The surface that the binder covered on this beta/gamma crystallin from Edaphobacter modestus was assembled from loops, short helical stretches and parts of strands. It combined a patch of nonpolar side chains with acidic, basic and neutral polar groups. The binder was a nanobody (VHH) of 121 residues.

Target sequence: MRRGSLLFLSVILLGAKQQPAHYPLPKSADITIGQPQWKQGDIDADSCRQYHLTPEQIRKQFRTYRLLSPGDVHDSYTVFQCWINGTVKVAGKTFTWESRPGNLMETNWPDGAKKMLGGKPSGELKD

Starting nanobody: QVQLVESGGGLVQAGGSLRLSCAASGFTGFIIAMHWYRQAPGKEREWVAAIRTGDGRTHYADSVKGRFTISRDNAKNTVYLQMNSLKPEDTAVYYCNVSVFDDDGDEEEYWGQGTQVTVSS

A model of the two together, with the target as the first chain:
Amino acid sequence: MRRGSLLFLSVILLGAKQQPAHYPLPKSADITIGQPQWKQGDIDADSCRQYHLTPEQIRKQFRTYRLLSPGDVHDSYTVFQCWINGTVKVAGKTFTWESRPGNLMETNWPDGAKKMLGGKPSGELKD
Amino acid sequence: QVQLVESGGGLVQAGGSLRLSCAASGFTGFIIAMHWYRQAPGKEREWVAAIRTGDGRTHYADSVKGRFTISRDNAKNTVYLQMNSLKPEDTAVYYCNVSVFDDDGDEEEYWGQGTQVTVSS
């Protein structure tokens, strides 16, 4: 009684919902890819000129990028001022994504809630 | 409420130096880049320099390269522009511009009110 009840309550009290680590797209997803966008100024010009995405690369990002906290982005990623916007359409619903050089993506797939996803960290860890 | 506080402008003779600063406060998230722009009377606003705060990479317009140095203090959320070898052509209102990445992954842009730099011949 005492051990089991306390362990269940402790698990519940730890219980911010676990989020999936990855958010892969189904094969049926219809992907639309926009044009590169960037902030004025030449700081990211080479990255922006070379930044292109294919549907296969977008599927790979959704399959392999992991969920990030705001602290993860701040500490481990360089945020380039260069991006591509796009959509995915699944079963009549449209979801958005924004992909940046440096292995960052923002998306509201699959539940409509904004989330940050990331691949291999591109920046230095900052303390 | 986001605030950008610019300082360091003024009147200086050609060949002189000025140091501009811009301190940002009141935002959520973190600053990802800081820029300086300038606008001379009767001209379009033009980009001058940028610094990416995460790695410190800098870029300059050709017209100021070698004379101006952008730097930052991440702990104070402050960007600086050291302006050396000033020319009358550098006379303008100088604006700081700060890009912030918020906790929702949205990038927001803020502009300072500007500080006047006047370079006399």

All complexes described here were modelled, and every binding outcome is a prediction drawn from them, not a measurement. Residues are numbered sequentially along each chain, not by an antibody scheme.

In the starting complex, binder F30 and I32 of CDR1 and F101 of CDR3 gathered around target V79. Binder R52 of CDR2 paired with target D44, while the acidic CDR3 residues D106, E107 and E109 paired with target K114, R100 and K39, respectively. Target Q81 formed hydrogen bonds with binder H35, S99 and E107. Each variant was made from, and compared with, the best design at the time, called the parent.

All told, the F101L+E107T variant was predicted to bind far more weakly than the parent. In CDR3, F101 had rested against target V73, V79 and M116, and E107 had engaged target Q81 and R100. The variant could not be placed reliably, so its contacts were unknown. Leucine offers less surface than phenylalanine and threonine cannot form a salt bridge, so either replacement, or both, could have been responsible.

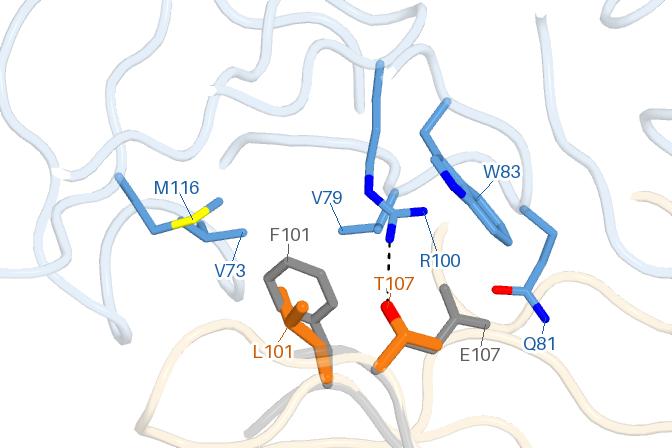
F101L+E107T near target V73, V79, Q81, R100 and M116, with old side chains in gray, new ones in orange and target residues in blue. Throughout, dashed lines are the polar contacts of just the one model drawn; the text goes by what most predictions agree on, which may be fewer bonds.

E107A counted as a loss for predicted binding. Alanine at this CDR3 position only grazed target R100, giving up both the salt bridge and the hydrogen bond to target Q81. Binder H35 also switched its hydrogen bond from target Q81 to D42, and binder R52 left target F80. The carboxylate apparently helped to fix the loop at this polar site.

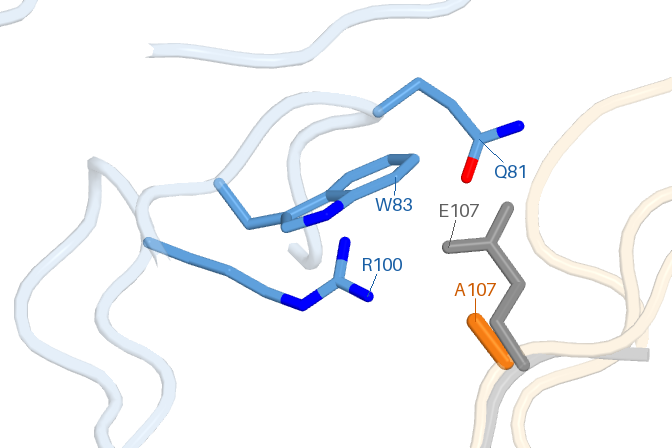
E107A beside target Q81, W83 and R100.

F30L was expected to weaken binding greatly. The CDR1 phenylalanine had lain against target V73, H74 and V79, and with leucine no dependable binding arrangement emerged. Since both side chains are nonpolar, the site probably depended on the breadth and flatness of the ring as well as on its hydrophobicity.

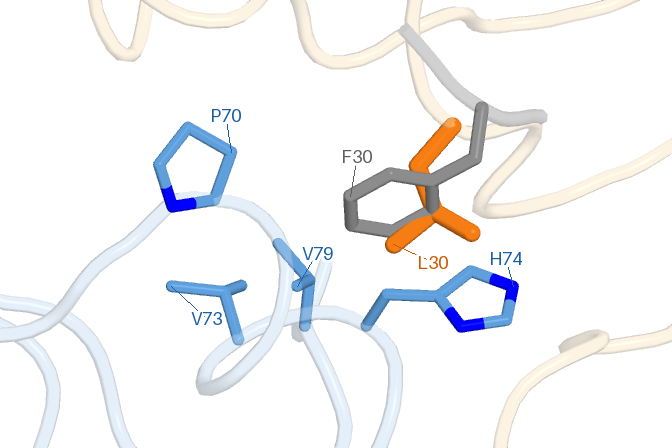
F30L among target P70, V73, H74 and V79.

The binder with R52K was a weaker prospect than the parent in the predictions. In CDR2, lysine preserved the salt bridge to target D44 and the contact with I43, and added a hydrogen bond to the backbone of target V79. It lacked the arginine's contacts with target T78 and F80, however, and binder A33 lost touch with target Q81. Positive charge alone seemed insufficient, perhaps because the planar guanidinium group also supplied packing surface.

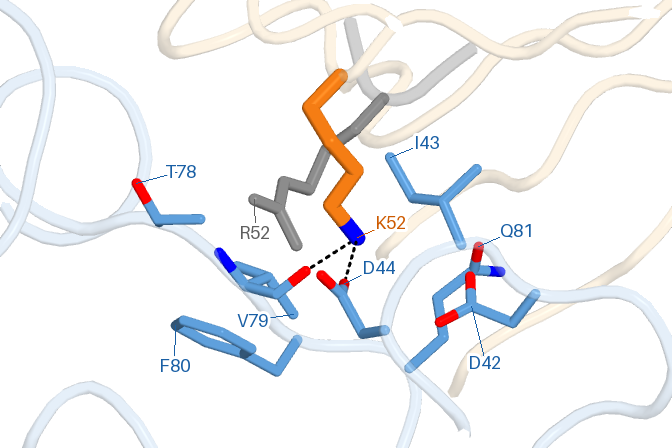
R52K with target I43, D44, T78, V79 and F80.

R57I rendered the binder far less potent in predicted binding. This CDR2 arginine had made only glancing contact with target I43, yet the isoleucine variant had no trustworthy placement on the target. The contacts did not explain so large an effect.

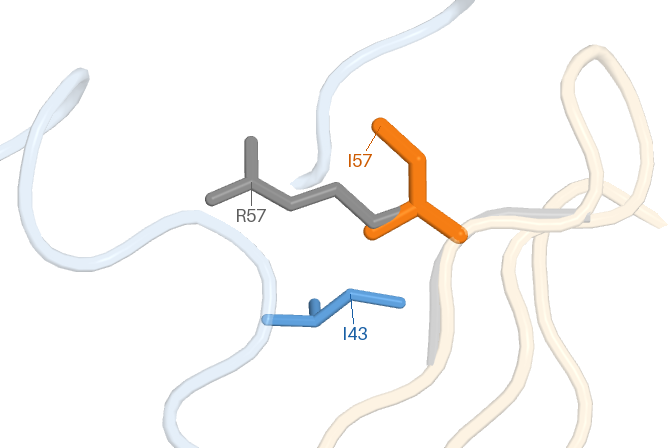
R57I near target I43, with the variant laid onto the parent's pose.

Overall, the R52G+E107K variant was computed to bind much more weakly, and its position on the target was uncertain. Glycine removed the CDR2 side chain that had met target I43, D44, T78 and F80, while lysine reversed the CDR3 charge that had complemented target R100. Both were plausible liabilities, but their shares could not be separated.

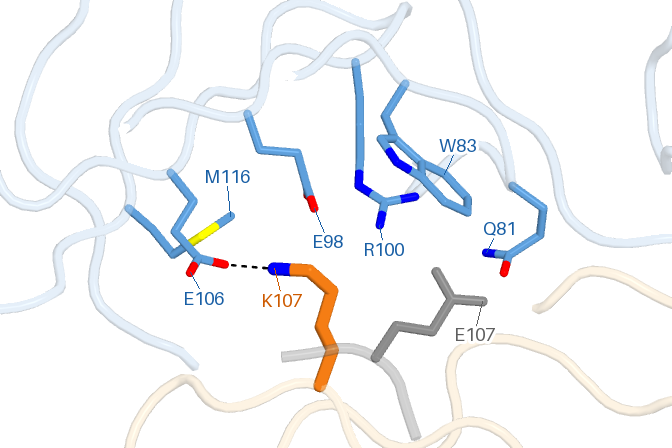
The E107K replacement near target Q81, E98, R100 and E106.

R57W amounted to a heavy loss for predicted binding. No reliable complex showed what became of the faint contact between this CDR2 position and target I43. With an aliphatic and an aromatic residue both faring badly, the arginine may have mattered through its charge near the target's acidic loop or through the shape of CDR2, although the contacts established neither.

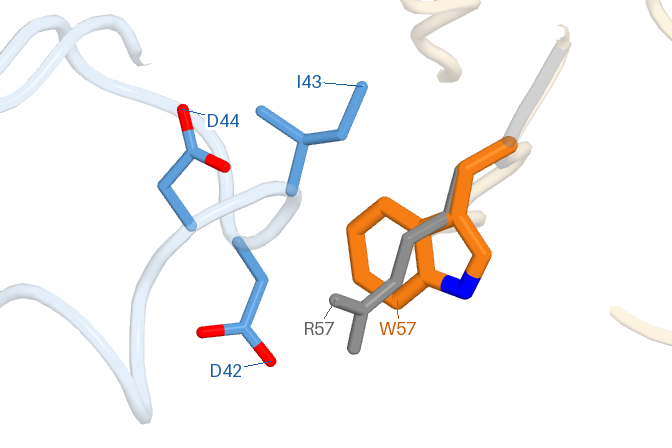
R57W near target D42, I43 and D44, with the variant superimposed on the parent's pose.

D104G was expected to leave binding about as it was. Aspartate and glycine alike merely brushed target E106 and K114, which suggested that this CDR3 side chain contributed little. The replacement was not carried forward.

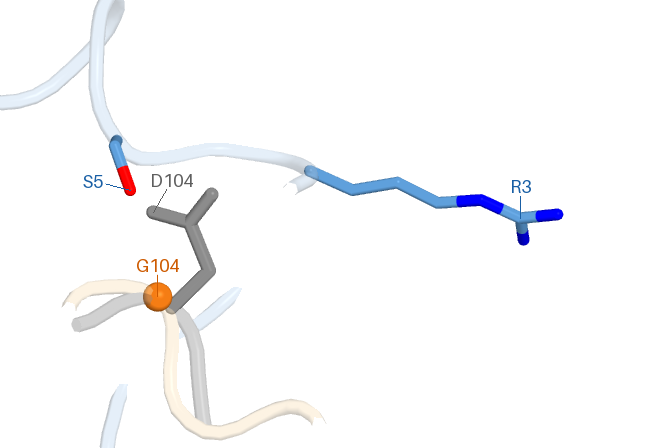
D104G with target R3 and S5.

The binder with F30L+D106L was predicted to be a far weaker candidate than the parent. It lacked the CDR1 ring that had covered target V73, H74 and V79, and the CDR3 carboxylate that had paired with target K114 while lying close to the like charge of target E106. Its new contacts could not be assigned. Because F30L alone had already been very damaging, the result said little about D106L.

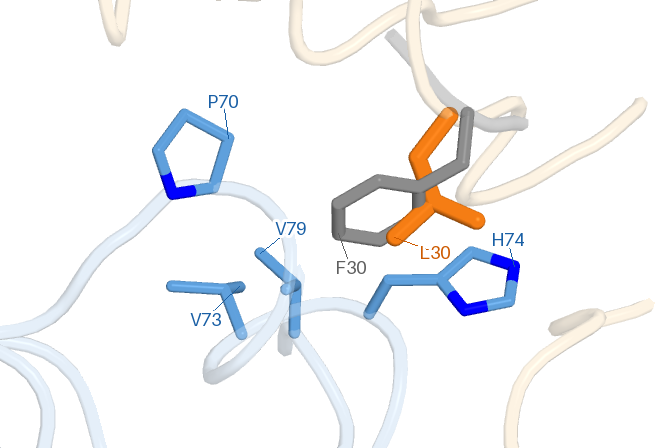
The F30L replacement beside target P70, V73, H74 and V79.

A33R+G54K made the binder more potent in modelled binding. In CDR1, alanine had simply touched target Q81. Arginine kept that contact, reached target I43, formed salt bridges with target D42 and D44, and donated a hydrogen bond to the backbone of target V79. In CDR2, where glycine had had no consistent partner, lysine bonded to the backbone of target H74 and D75. Binder H35 lost its bond to target Q81, and binder R52 its contact with target F80. Long cationic side chains appeared to suit these carboxylates and backbone carbonyls, though neither replacement was tested alone. Both were carried into the new parent.

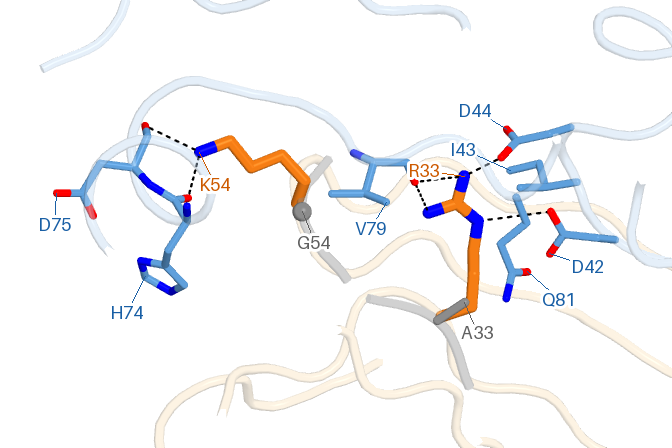
A33R+G54K with target D42, I43, D44, H74, D75, V79 and Q81.

In sum, the R52Y variant was predicted to bind far more weakly than this parent. The CDR2 arginine had still contacted target I43 and T78 and paired with D44, whereas the tyrosine variant found no well-defined fit. An aromatic ring apparently could not stand in for it, even with binder R33 also engaging target D44. Together with the lysine result, this pointed to a need for both the charge and the shape of arginine.

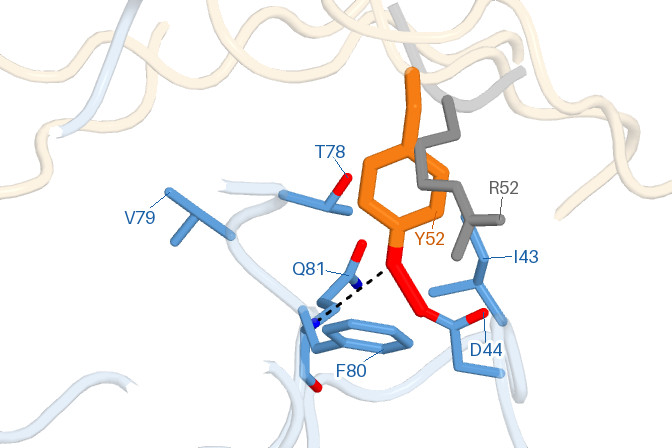
R52Y beside target I43, D44, T78 and F80.

F101R+D103L was a setback for predicted binding. Of the two new CDR3 residues, arginine retained the contact with target V79 but not those with V73 and M116, and brought its charge close to target R100. Leucine scarcely reached target P70, against which the aspartate had rested. Binder F30 also withdrew from target V73 and V79. A new backbone hydrogen bond from binder D104 to target K114, and the separation of binder D106 from target E106, did not compensate. Disruption of the nonpolar cluster was a likely cause, although D103L may have contributed.

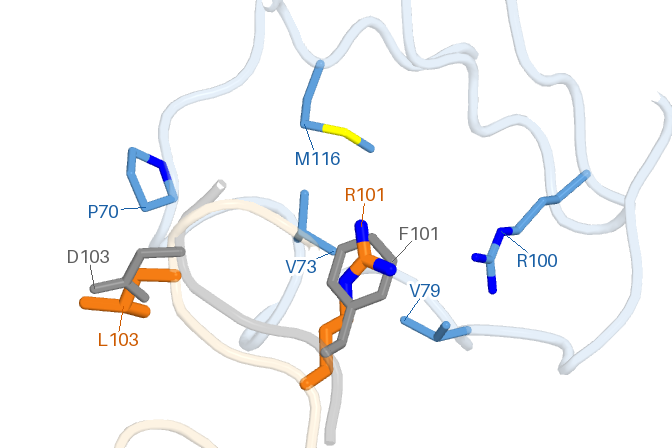
F101R+D103L among target P70, V73, V79, R100 and M116.

E107D was expected to improve binding. Shorter by one methylene group, the aspartate in CDR3 kept the salt bridge to target R100 and the hydrogen bond to target Q81, while no longer pressing against the latter. Binder F101 gained contact with target R100 and binder H59 with target D42, although binder R33 lost its salt bridge to D42. Unlike alanine, aspartate preserved the charge, and its shorter reach may have let the loop settle more closely. It was retained in the parent.

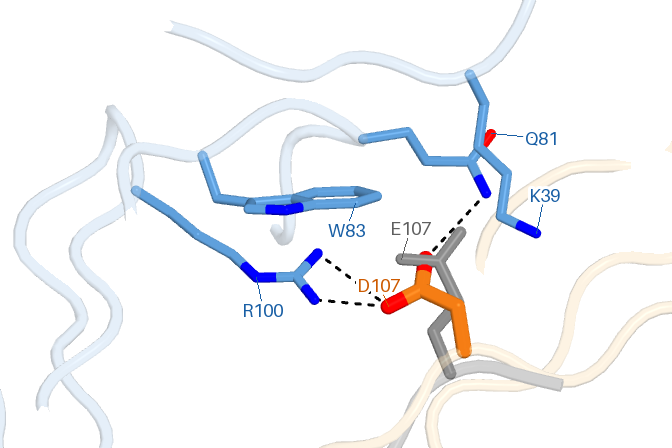
E107D with target K39, Q81, W83 and R100.

The binder with G105W emerged as a stronger predicted ligand than the parent. The CDR3 glycine had only skimmed target E98, R100, E106 and M116. Tryptophan spread across target S69, P70, V73, E106, K114 and M116, sharing the valine and methionine with binder F101. The indole probably enlarged the buried nonpolar area enough to outweigh the loss of the hydrogen bond between binder D107 and target Q81. This variant became the parent.

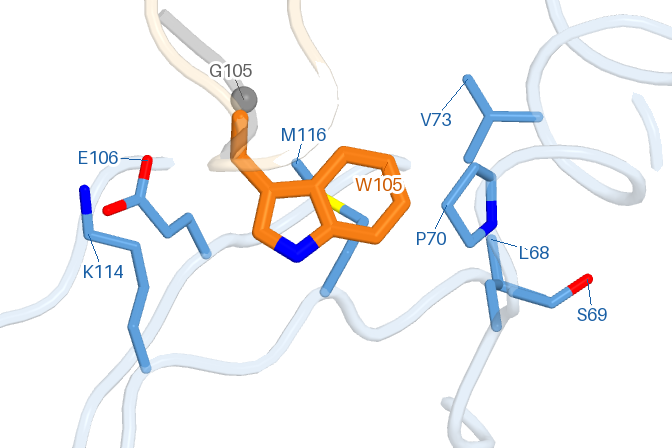
G105W among target S69, P70, V73, E106, K114 and M116.

F30D+R33Q left the binder far less potent in computed binding. Both replacements lay in CDR1. Aspartate touched and hydrogen-bonded to target H74 but abandoned V73 and V79. Glutamine kept the contacts with target I43 and Q81 and hydrogen-bonded to D42 and D44, but lacked the arginine's salt bridge and its bond to the backbone of target V79. Binder K54 lost the hold it had by then acquired on target G123, while binder D103 gained contact with target P70. A charge beside the valines and a neutral group beside the acids both seemed poor matches, though neither was isolated.

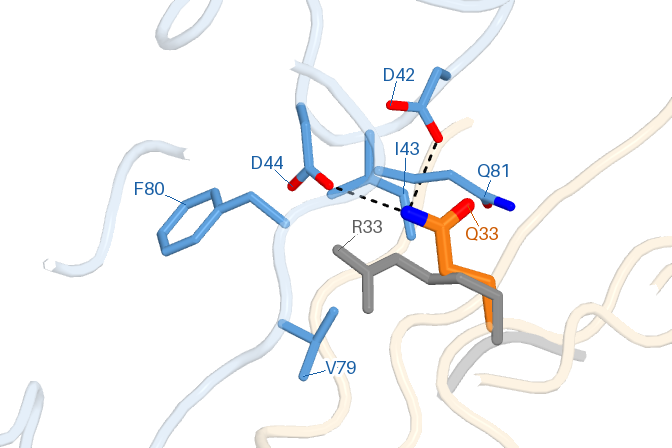
The R33Q replacement with target D42, I43, D44, V79 and Q81.

The best design overall carried A33R+G54K+G105W+E107D. It was predicted to bind far better than the starting nanobody, and its interface was modelled with confidence.

Final nanobody: QVQLVESGGGLVQAGGSLRLSCAASGFTGFIIRMHWYRQAPGKEREWVAAIRTKDGRTHYADSVKGRFTISRDNAKNTVYLQMNSLKPEDTAVYYCNVSVFDDDWDDEEYWGQGTQVTVSS

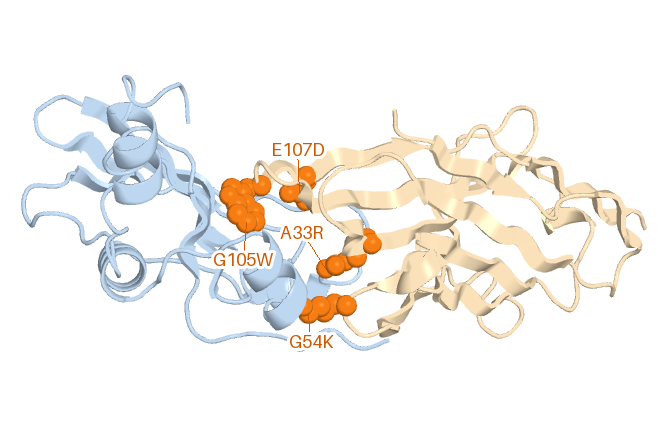
The whole final complex, with the target in pale blue, the binder in pale orange and the side chains of A33R+G54K+G105W+E107D as orange spheres.

The predictions favored a binder that covered the target's nonpolar patch, around P70, V73, V79 and M116, with broad aromatic side chains: binder F30, F101 and W105, supported by I32. Toward the acidic loop bearing target I43 and D44, they favored arginine at binder positions 52 and 33. The latter gained favor jointly with binder K54, which in the final complex bonded to the backbone of target H74, Y77 and G123. Opposite target R100, they favored a carboxylate at binder position 107, aspartate more than glutamate. Binder S99 and D106 supplied further polar links, to target Q81 and K114, though their individual worth was untested.

The predictions disfavored trading binder F30 for leucine, R52 for lysine or tyrosine, or the acid at position 107 for alanine, and both variants that lacked binder F101 also fared poorly. Sparse contact was no guarantee of freedom: binder D104 tolerated glycine, but binder R57 tolerated neither hydrophobic replacement and was best left as arginine.